# Fitting a minibinder to CBS from Stigmatella

Let's begin with the surface our binder covers. The target is CBS from Stigmatella, and this patch is built from helices and neighbouring loops, with exposed hydrophobic side chains among arginines, a lysine and an aspartate. Against it lie the second and third helices of a 63-residue minibinder.

Here is the target: MKLSMVMNRDVTSIRPDQTLTDAAKHMRQQGFGLLPVCHVQKMIGLLTDRDIVFQAIAERLDPQQTPVSDILSEGPPRYAFEDDELATAARLMTEHGLPRLPVLDRHQNLVGMVSLKDVSREEPAMPSRTDTSLEELLAAPH

And here is the starting binder: MRERAERALEEFEEAQGEEFDREPLLYYVYIFLEALPNGDMPPDERERWYEAFDRAAEVLEKQ

A model of the two together, with the target as the first chain:
């Protein structure tokens, strides 16, 4: 099953030249602390409420004068493609401890977001450390 | 509004461990970032906010 079939298409993003105050407002309005940073629809980074704490508040930066671009991580942002399988997205989210993951098209446009909860609900064969196949084996007649 | 920020600070100062989960942290970040630029916050209250965030950052690094 592809991500495009389950992803939330109603995604808020922020521009890199907007302020940290603007970012916090968007996070508050959407109800979670992860915000894609986009330039002309193309995602160039991710901002979290933890990033604001560690990179701005701890450094005593003025949030009304600090653009998002000043505190973005330098590494590539984590994402999945809309034509990726649910299992691929779930693996990335689990490996990196991310409850949510942005979804891009092949032109790097932000097209959606998924949560680990939604991916787990829609993919019953998702990799798990539980013995689901053992339970299925035990139910099989011998 | 001023009383809400002061009450939020007291709650944040008492928060420990799991209370710094993603959702509660966002609330304190928003309240602080909204109140800080207005200049209404007494200097001693601002220092208390910074100390609370420094403590939260230490807890989050351990997780």
């Amino acid at each position: 099953m592809k991500l495009s079939m389950v992803m939330n298409r109603d995604v808020t993003s922020i521009r890199p030249d907007q302020t940290l105050t603007d970012a916090a407002k968007h996070m508050r309005q959407q109800g979670f602390g992860l915000l894609p940073v986009c330039h002309v629809q193309k995602m160039i980074g991710l901002l979290t409420d933890r990033d604001i704490v560690f990179q701005a508040i701890a450094e005593r930066l003025d949030p009304q004068q600090t653009p998002v671009s000043d505190i973005l991580s330098e590494g590539p942002p984590r994402y999945a493609f809309e034509d990726d399988e649910l299992a691929t997205a779930a693996r990335l989210m689990t490996e990196h401890g991310l409850p949510r993951l942005p979804v891009l098209d092949r032109h790097q446009n932000l097209v959606g977001m998924v949560s680990l909860k939604d991916v787990s609900r829609e993919e019953p064969a998702m990799p798990s450390r539980t013995d689901t196949s053992l339970e299925e084996l035990l139910a099989a007649p011998h | 509004m001023r009383e809400r920020a002061e009450r939020a600070l007291e709650e944040f100062e008492e928060a420990q461990g799991e209370e710094f989960d993603r959702e509660p942290l966002l609330y304190y970040v928003y309240i602080f970032l909204e109140a800080l630029p207005n200049g209404d916050m007494p200097p001693d209250e601002r220092e208390r906010w910074y100390e609370a965030f420094d403590r939260a950052a230490e807890v989050l690094e351990k997780q």

Nothing here comes from measurement; every structure and every effect is predicted. A script chooses the mutations, always in the binder, and we compare each candidate with the best so far, our working design.

## Candidate 1

We start in helix 2, with arginine 22 to lysine and leucine 26 to arginine. Arg22 grazes target Asp49, while Leu26 rests on target Met27 and Phe32.

With these in place, predicted binding falls sharply. No reliable pose emerges, perhaps because a positive charge at 26 suits this arginine-rich surface poorly. We keep the starting design.

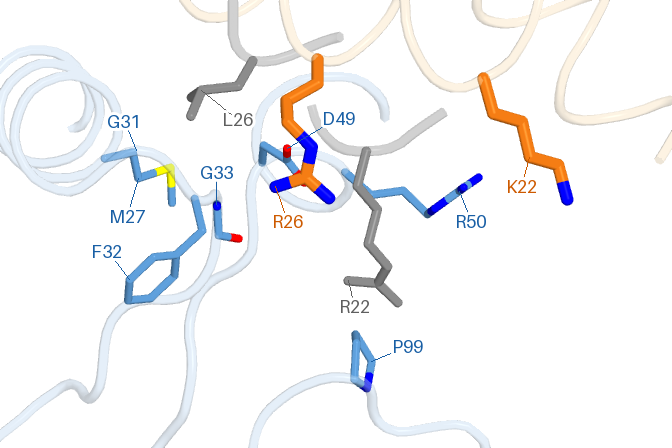
Leucine 26 to arginine and arginine 22 to lysine, old side chains gray and new orange, with target residues including Met27, Phe32 and Asp49 in blue. Only one of the repeated predictions is pictured each time, with dashes for its possible hydrogen bonds; a bond that most other predictions lack is treated as absent in the text.

## Candidate 2

In helix 3, we take aspartate 44 to glutamate, arginine 46 to isoleucine and lysine 62 to arginine. None of the originals steadily touches the target.

This binder should bind less avidly than the working design, so we drop it. Its placement is uncertain, and the contacts offer no explanation.

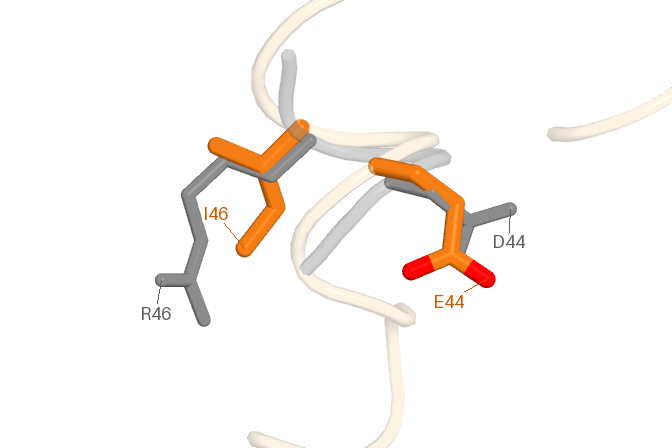
Aspartate 44 to glutamate and arginine 46 to isoleucine, with no target residue close enough to draw.

## Candidate 3

Now consider proline 37 to glutamate in helix 2 and glutamate 61 to arginine in helix 3. Pro37 meets target Gln64, and Glu61 lies against target Phe54.

With this pair, predicted affinity falls. Without a trustworthy pose we cannot assign the blame, and neither mutation goes forward.

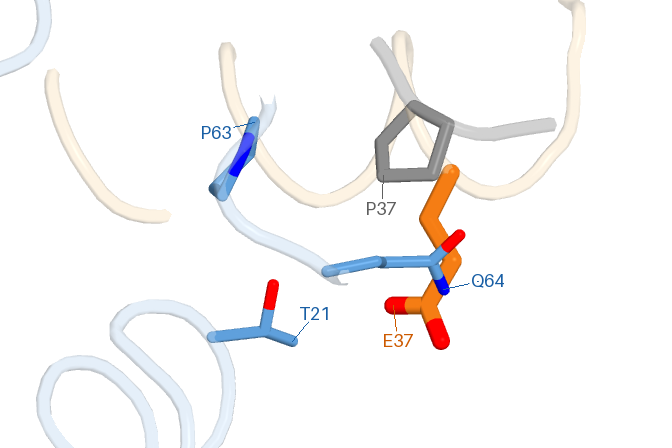
Proline 37 to glutamate, laid onto the earlier pose beside target Thr21, Pro63 and Gln64.

## Candidate 4

Next come leucine 33 to methionine, aspartate 54 to tyrosine and alanine 57 to leucine. Leu33, in helix 2, touches target Ile57 and Pro63. In helix 3, Asp54 forms a salt bridge with target Arg60, and Ala57 meets target Phe54.

The modelled binder appears to bind far less tightly, and we discard it. No clear pose remains. Tyrosine cannot keep the salt bridge, which may be part of the cost.

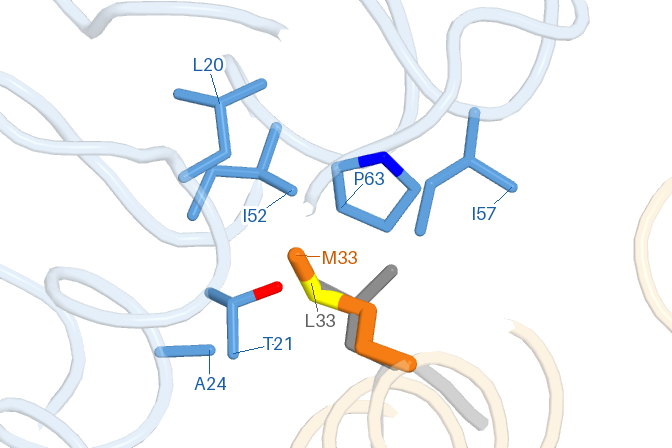
Leucine 33 to methionine, near target Ile52, Ile57 and Pro63.

## Candidate 5

What about leucine 25 to phenylalanine with leucine 33 to alanine? In helix 2, Leu25 covers target Val53, and Leu33 covers target Ile57 and Pro63.

With both in place, computed binding falls, so the starting design stays. The pose is unresolved, but alanine plausibly leaves hydrophobic surface uncovered.

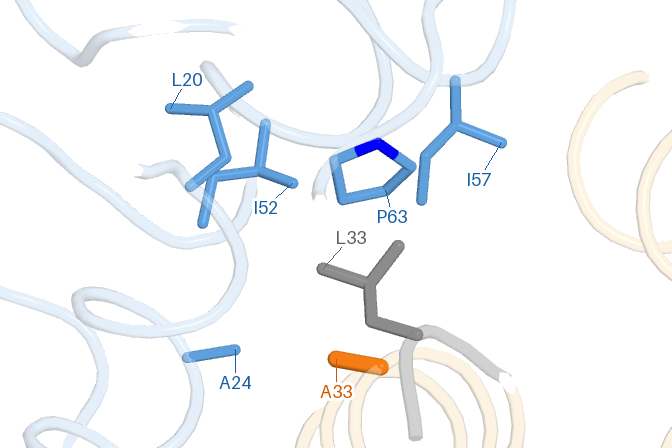
Leucine 33 to alanine, near target Leu20, Ile57 and Pro63.

## Candidate 6

Along helix 2, we take valine 29 to isoleucine, leucine 33 to phenylalanine and proline 37 to glutamate. Val29 brushes target Asp49, Ile52 and Val53. Leu33 sits on target Ile57 and Pro63, and Pro37 on target Gln64.

This binder is expected to bind far more avidly, and it becomes the working design.

Ile29, one carbon larger, settles against the residues valine only brushed. Phe33 keeps leucine's partners and also reaches target Leu20, Ala24 and Ile52. Glu37 retains target Gln64 and pairs with target Lys25, while the binder's Leu60 gains a backbone hydrogen bond with target Arg50. Fuller hydrophobic packing and a complementary charge probably explain the gain, though we cannot divide the credit.

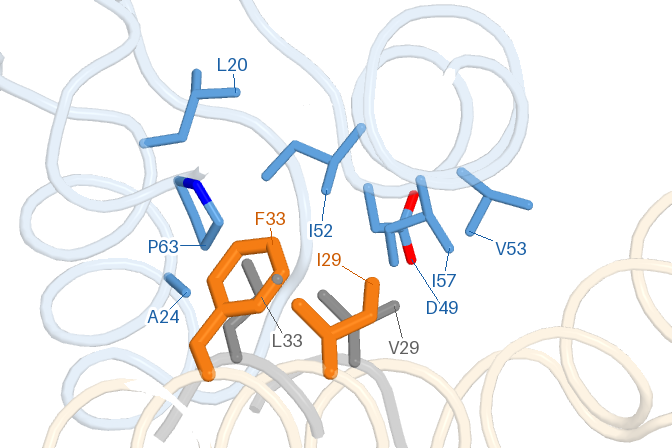
Leucine 33 to phenylalanine and valine 29 to isoleucine, with target Leu20, Ala24, Ile52 and Val53.

## Candidate 7

Here we have arginine 22 to lysine, tyrosine 27 to arginine and phenylalanine 33 to leucine. Arg22 now pairs with target Asp49, close to the like charge of target Arg50. Tyr27 leans on target Arg28, and Phe33 occupies its hydrophobic patch.

With these mutations, predicted affinity drops steeply, and we reject them. There is no dependable pose. Losing the ring at 33 could matter, as could placing a positive charge beside target Arg28.

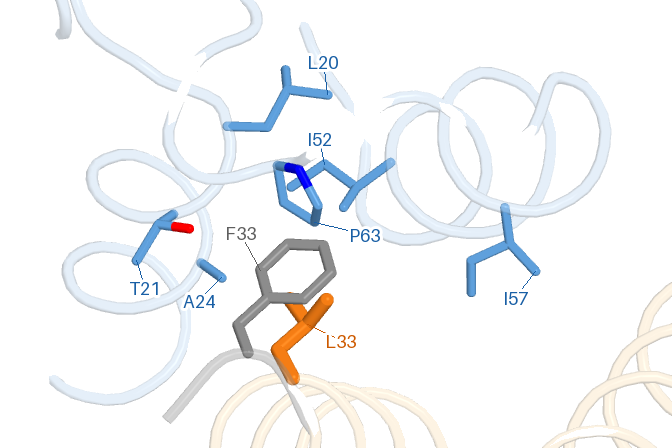
Phenylalanine 33 to leucine, among target Leu20, Ala24, Ile57 and Pro63.

## Candidate 8

Take leucine 26 to aspartate, alanine 57 to tyrosine and glutamate 61 to asparagine. Leu26 contacts target Met27, Phe32, Gly33 and Asp49; the other two touch target Phe54.

In the prediction, the binder appears to hold about as tightly, and the working design stands.

Asp26 loses target Phe32 and sits near the like charge of target Asp49. The binder also loses its Arg22 salt bridge and Leu60 hydrogen bond. However, Tyr57 adds target Ala58, Leu25 reaches target Arg50, and Asn61 keeps target Phe54. Gains and losses may cancel.

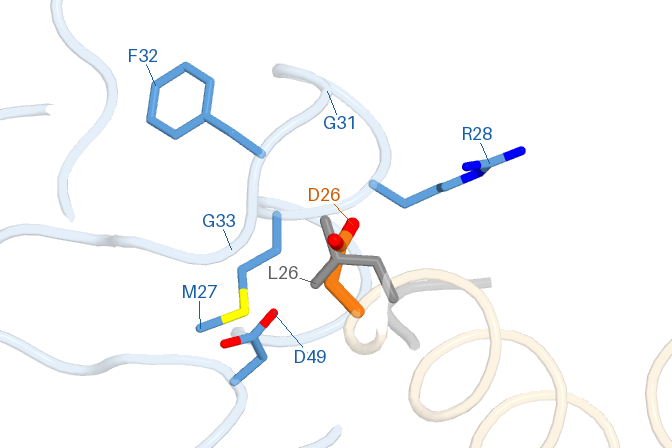
Leucine 26 to aspartate, beside target Met27, Phe32, Gly33 and Asp49.

## Candidate 9

We turn to leucine 36 to glutamine in helix 2 and leucine 60 to isoleucine in helix 3. Leu36 touches target Pro63. Leu60 touches target Phe54 and has that hydrogen bond with target Arg50.

With these in place, predicted binding rises, and we carry both forward.

Gln36 keeps target Pro63 and adds a backbone hydrogen bond with target Gln64. Ile60 gives up its hydrogen bond but nestles against target Arg50 and Phe54. Either the new polar contact or isoleucine's different branching could be responsible.

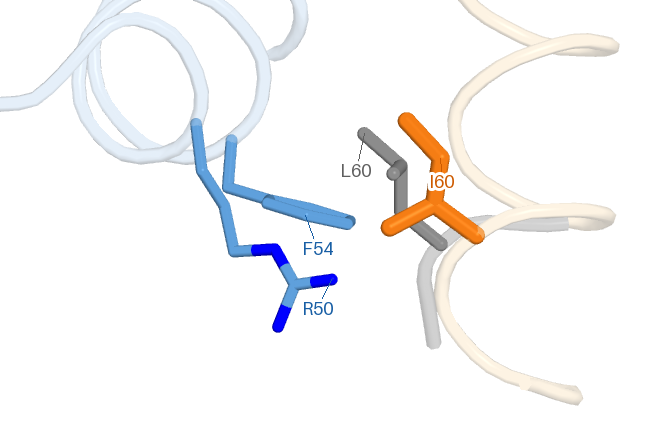
Leucine 60 to isoleucine, with target Arg50 and Phe54.

## Candidate 10

Now we try isoleucine 29 to tyrosine, tyrosine 30 to leucine and glutamate 37 to glutamine. Ile29 lies on target Asp49, Ile52 and Val53, and Tyr30 on target Lys25 and Arg28. Glu37 pairs with that same lysine.

This binder should bind far less avidly than the working design, and we set it aside. Its position is unresolved. Tyrosine may crowd the site at 29, and neutral glutamine cannot form the salt bridge.

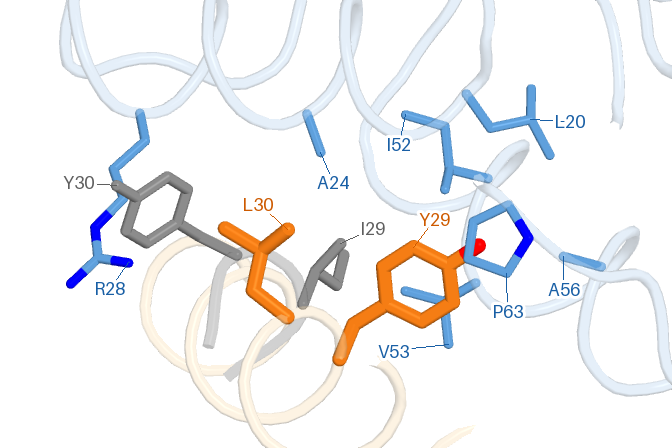
Isoleucine 29 to tyrosine and tyrosine 30 to leucine, near target Arg28, Ile52 and Val53.

## Candidate 11

Consider arginine 22 to glycine, methionine 41 to alanine and glutamate 61 to arginine. Arg22 bridges to target Asp49, Met41 sits in a loop without a steady partner, and Glu61 touches target Phe54.

With these three, computed affinity stays about where it was, so we adopt none.

Gly22 loses the bridge, but also the likely repulsion from target Arg50, which now pairs with binder Asp21. Ala41 stays clear, Arg61 keeps target Phe54, and Ile29 loses target Ile52. This looks like an even trade.

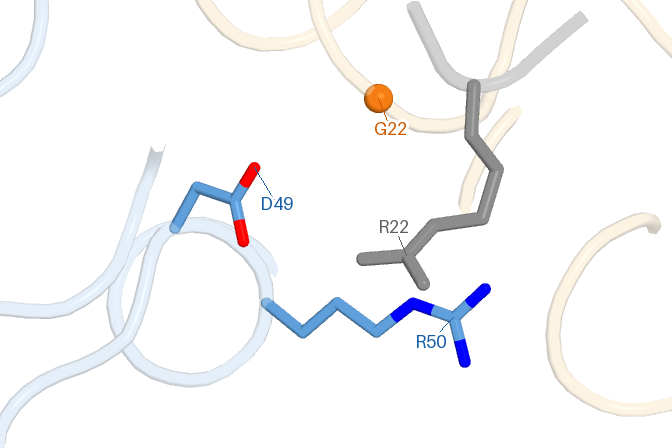
Arginine 22 to glycine, beside target Asp49 and Arg50.

## Candidate 12

Next are isoleucine 29 to valine and tyrosine 50 to leucine. Ile29 spans target Asp49, Ile52 and Val53; Tyr50, in helix 3, covers target Ile57 and Arg60.

The modelled binder appears to bind much less tightly, and we leave it behind.

Val29 retains only target Ile52, and Leu50 only target Arg60. Binder Tyr27 and Gln36 also lose packing, although Leu26 gains target Asp49. The smaller side chains probably leave gaps.

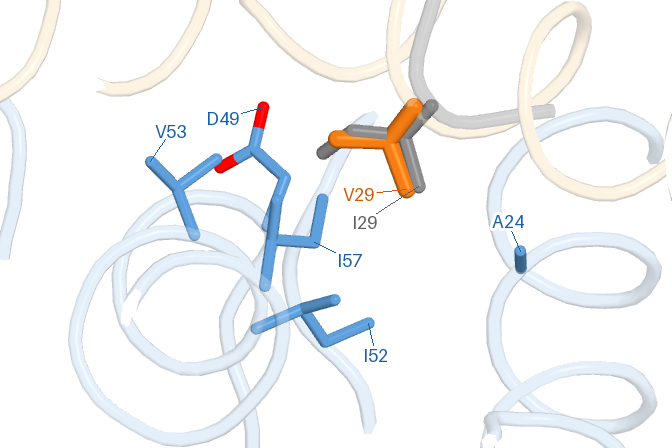
Isoleucine 29 to valine, with target Asp49, Ile52 and Val53.

## Candidate 13

Suppose we take isoleucine 29 to methionine and glutamate 37 to leucine. Ile29 has those same partners, while Glu37 engages target Lys25 and Gln64.

With this pair in place, predicted binding falls a long way, and the working design remains.

Met29 holds only target Ile52. Leu37 keeps target Gln64 but forfeits the salt bridge, and binder Tyr27 and Gln36 again lose packing. Methionine is hydrophobic too, so shape may matter at 29, though the lost charge confounds that reading.

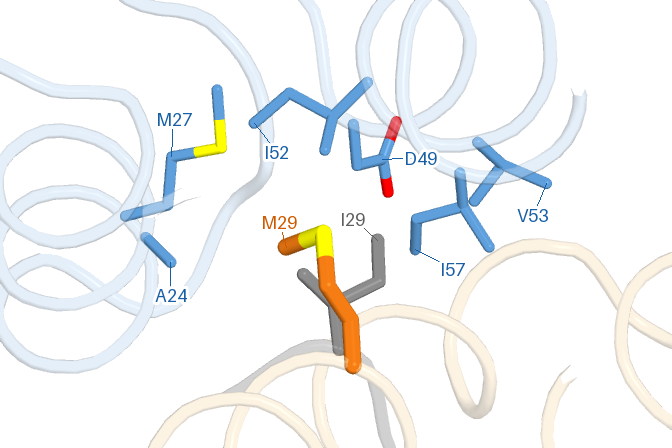
Isoleucine 29 to methionine, near target Asp49, Ile52 and Val53.

## Candidate 14

In helix 3, we take phenylalanine 53 to valine and isoleucine 60 to glutamine. Phe53 rests on target Val53 and Ile57, and Ile60 on target Arg50 and Phe54.

This binder is expected to bind far less avidly, so we pass over it. No convincing pose emerges; shrinking one hydrophobic side chain and making another polar may loosen this helix's hold.

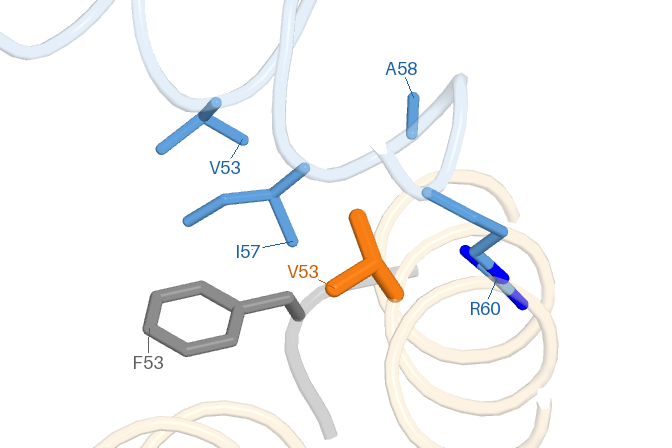
Phenylalanine 53 to valine, laid onto the earlier pose near target Val53 and Ile57.

## Candidate 15

In helix 2, we combine arginine 22 to glycine with glutamate 34 to valine. Arg22 pairs with target Asp49 near target Arg50, and Glu34 has no lasting target contact.

With these two, predicted affinity rises, giving a new working design.

Gly22 merely skims target Asp49, while Val34 lies against target Lys25. Phe33 adds target Thr21 and a backbone hydrogen bond with target Gln64, though Gln36 leaves target Pro63. Valine against lysine's hydrocarbon stem is a plausible cause, since candidate 11 has Gly22 without a gain, but its other mutations blur the comparison.

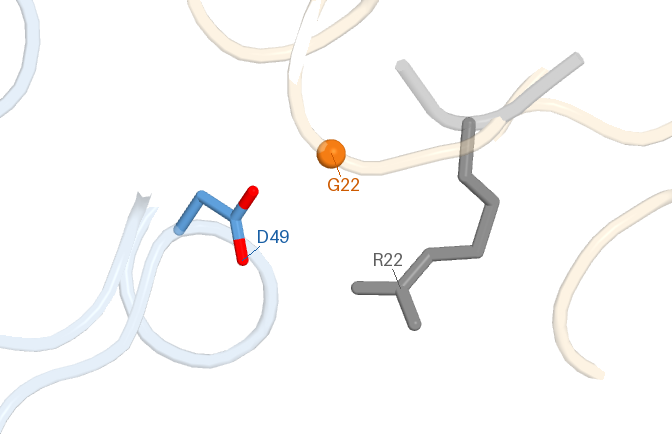
Arginine 22 to glycine beside target Asp49, with the old binder laid onto the new pose.

## Candidate 16

We move to loop positions, with glycine 17 to leucine and aspartate 21 to threonine. Gly17 has no steady target partner, and Asp21 just grazes target Arg50.

In the model, the binder appears to bind about as tightly, and we keep the working design. Neither new residue engages the target consistently, which probably explains the indifference.

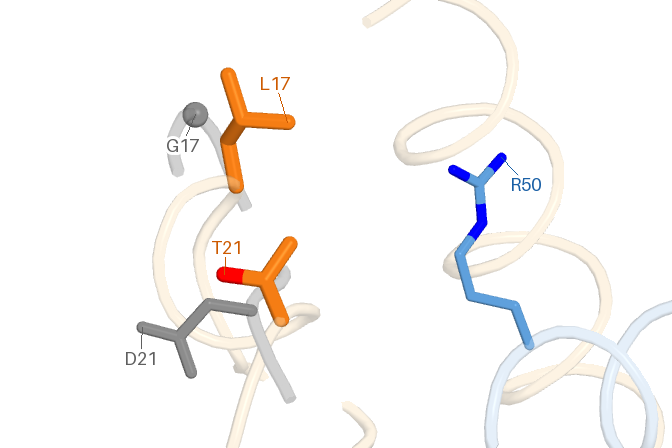
Aspartate 21 to threonine and glycine 17 to leucine, with target Arg50.

## What this target wants

Our best design is candidate 15, which also carries the mutations of candidates 6 and 9. Its interface is confidently modelled, and it is predicted to bind far better than the start.

Here is its sequence: MRERAERALEEFEEAQGEEFDGEPLLYYIYIFFVAQENGDMPPDERERWYEAFDRAAEVIEKQ

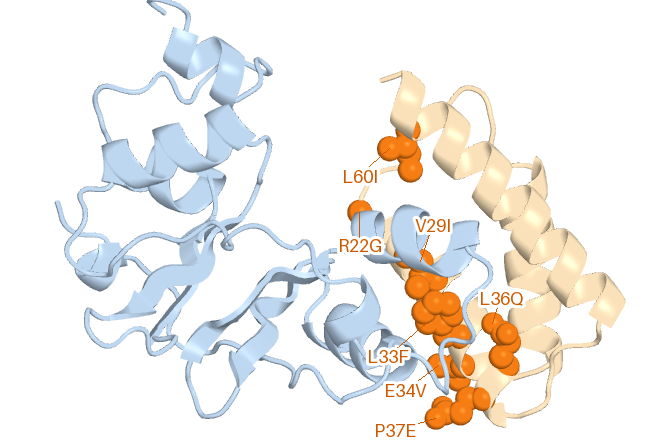
The final complex, with the target pale blue, the binder pale orange and side chains that differ from the start as orange spheres.

Remember that mutations arrive in groups, so these preferences are inferences. On binder helix 2, the predictions favor isoleucine at 29 against target Ile52 and Val53, and phenylalanine at 33 reaching target Leu20, Ala24 and Ile57. Around target Lys25, they favor Tyr30 and Val34 for packing and Glu37 for charge, with Gln36 nearby.

On helix 3, they favor aromatic residues at 50 and 53 over target Ile57, Asp54 opposite target Arg60, and Ile60 against target Arg50 and Phe54. Binder position 22 can do without its salt bridge.

The predictions argue against replacing Ile29 with valine, methionine or tyrosine, shrinking the aromatic anchors, neutralizing Glu37 or Asp54, and putting arginine at 26 or 27. What they favor overall is closely fitted hydrophobic packing, bordered by acidic side chains facing the target's positive charges.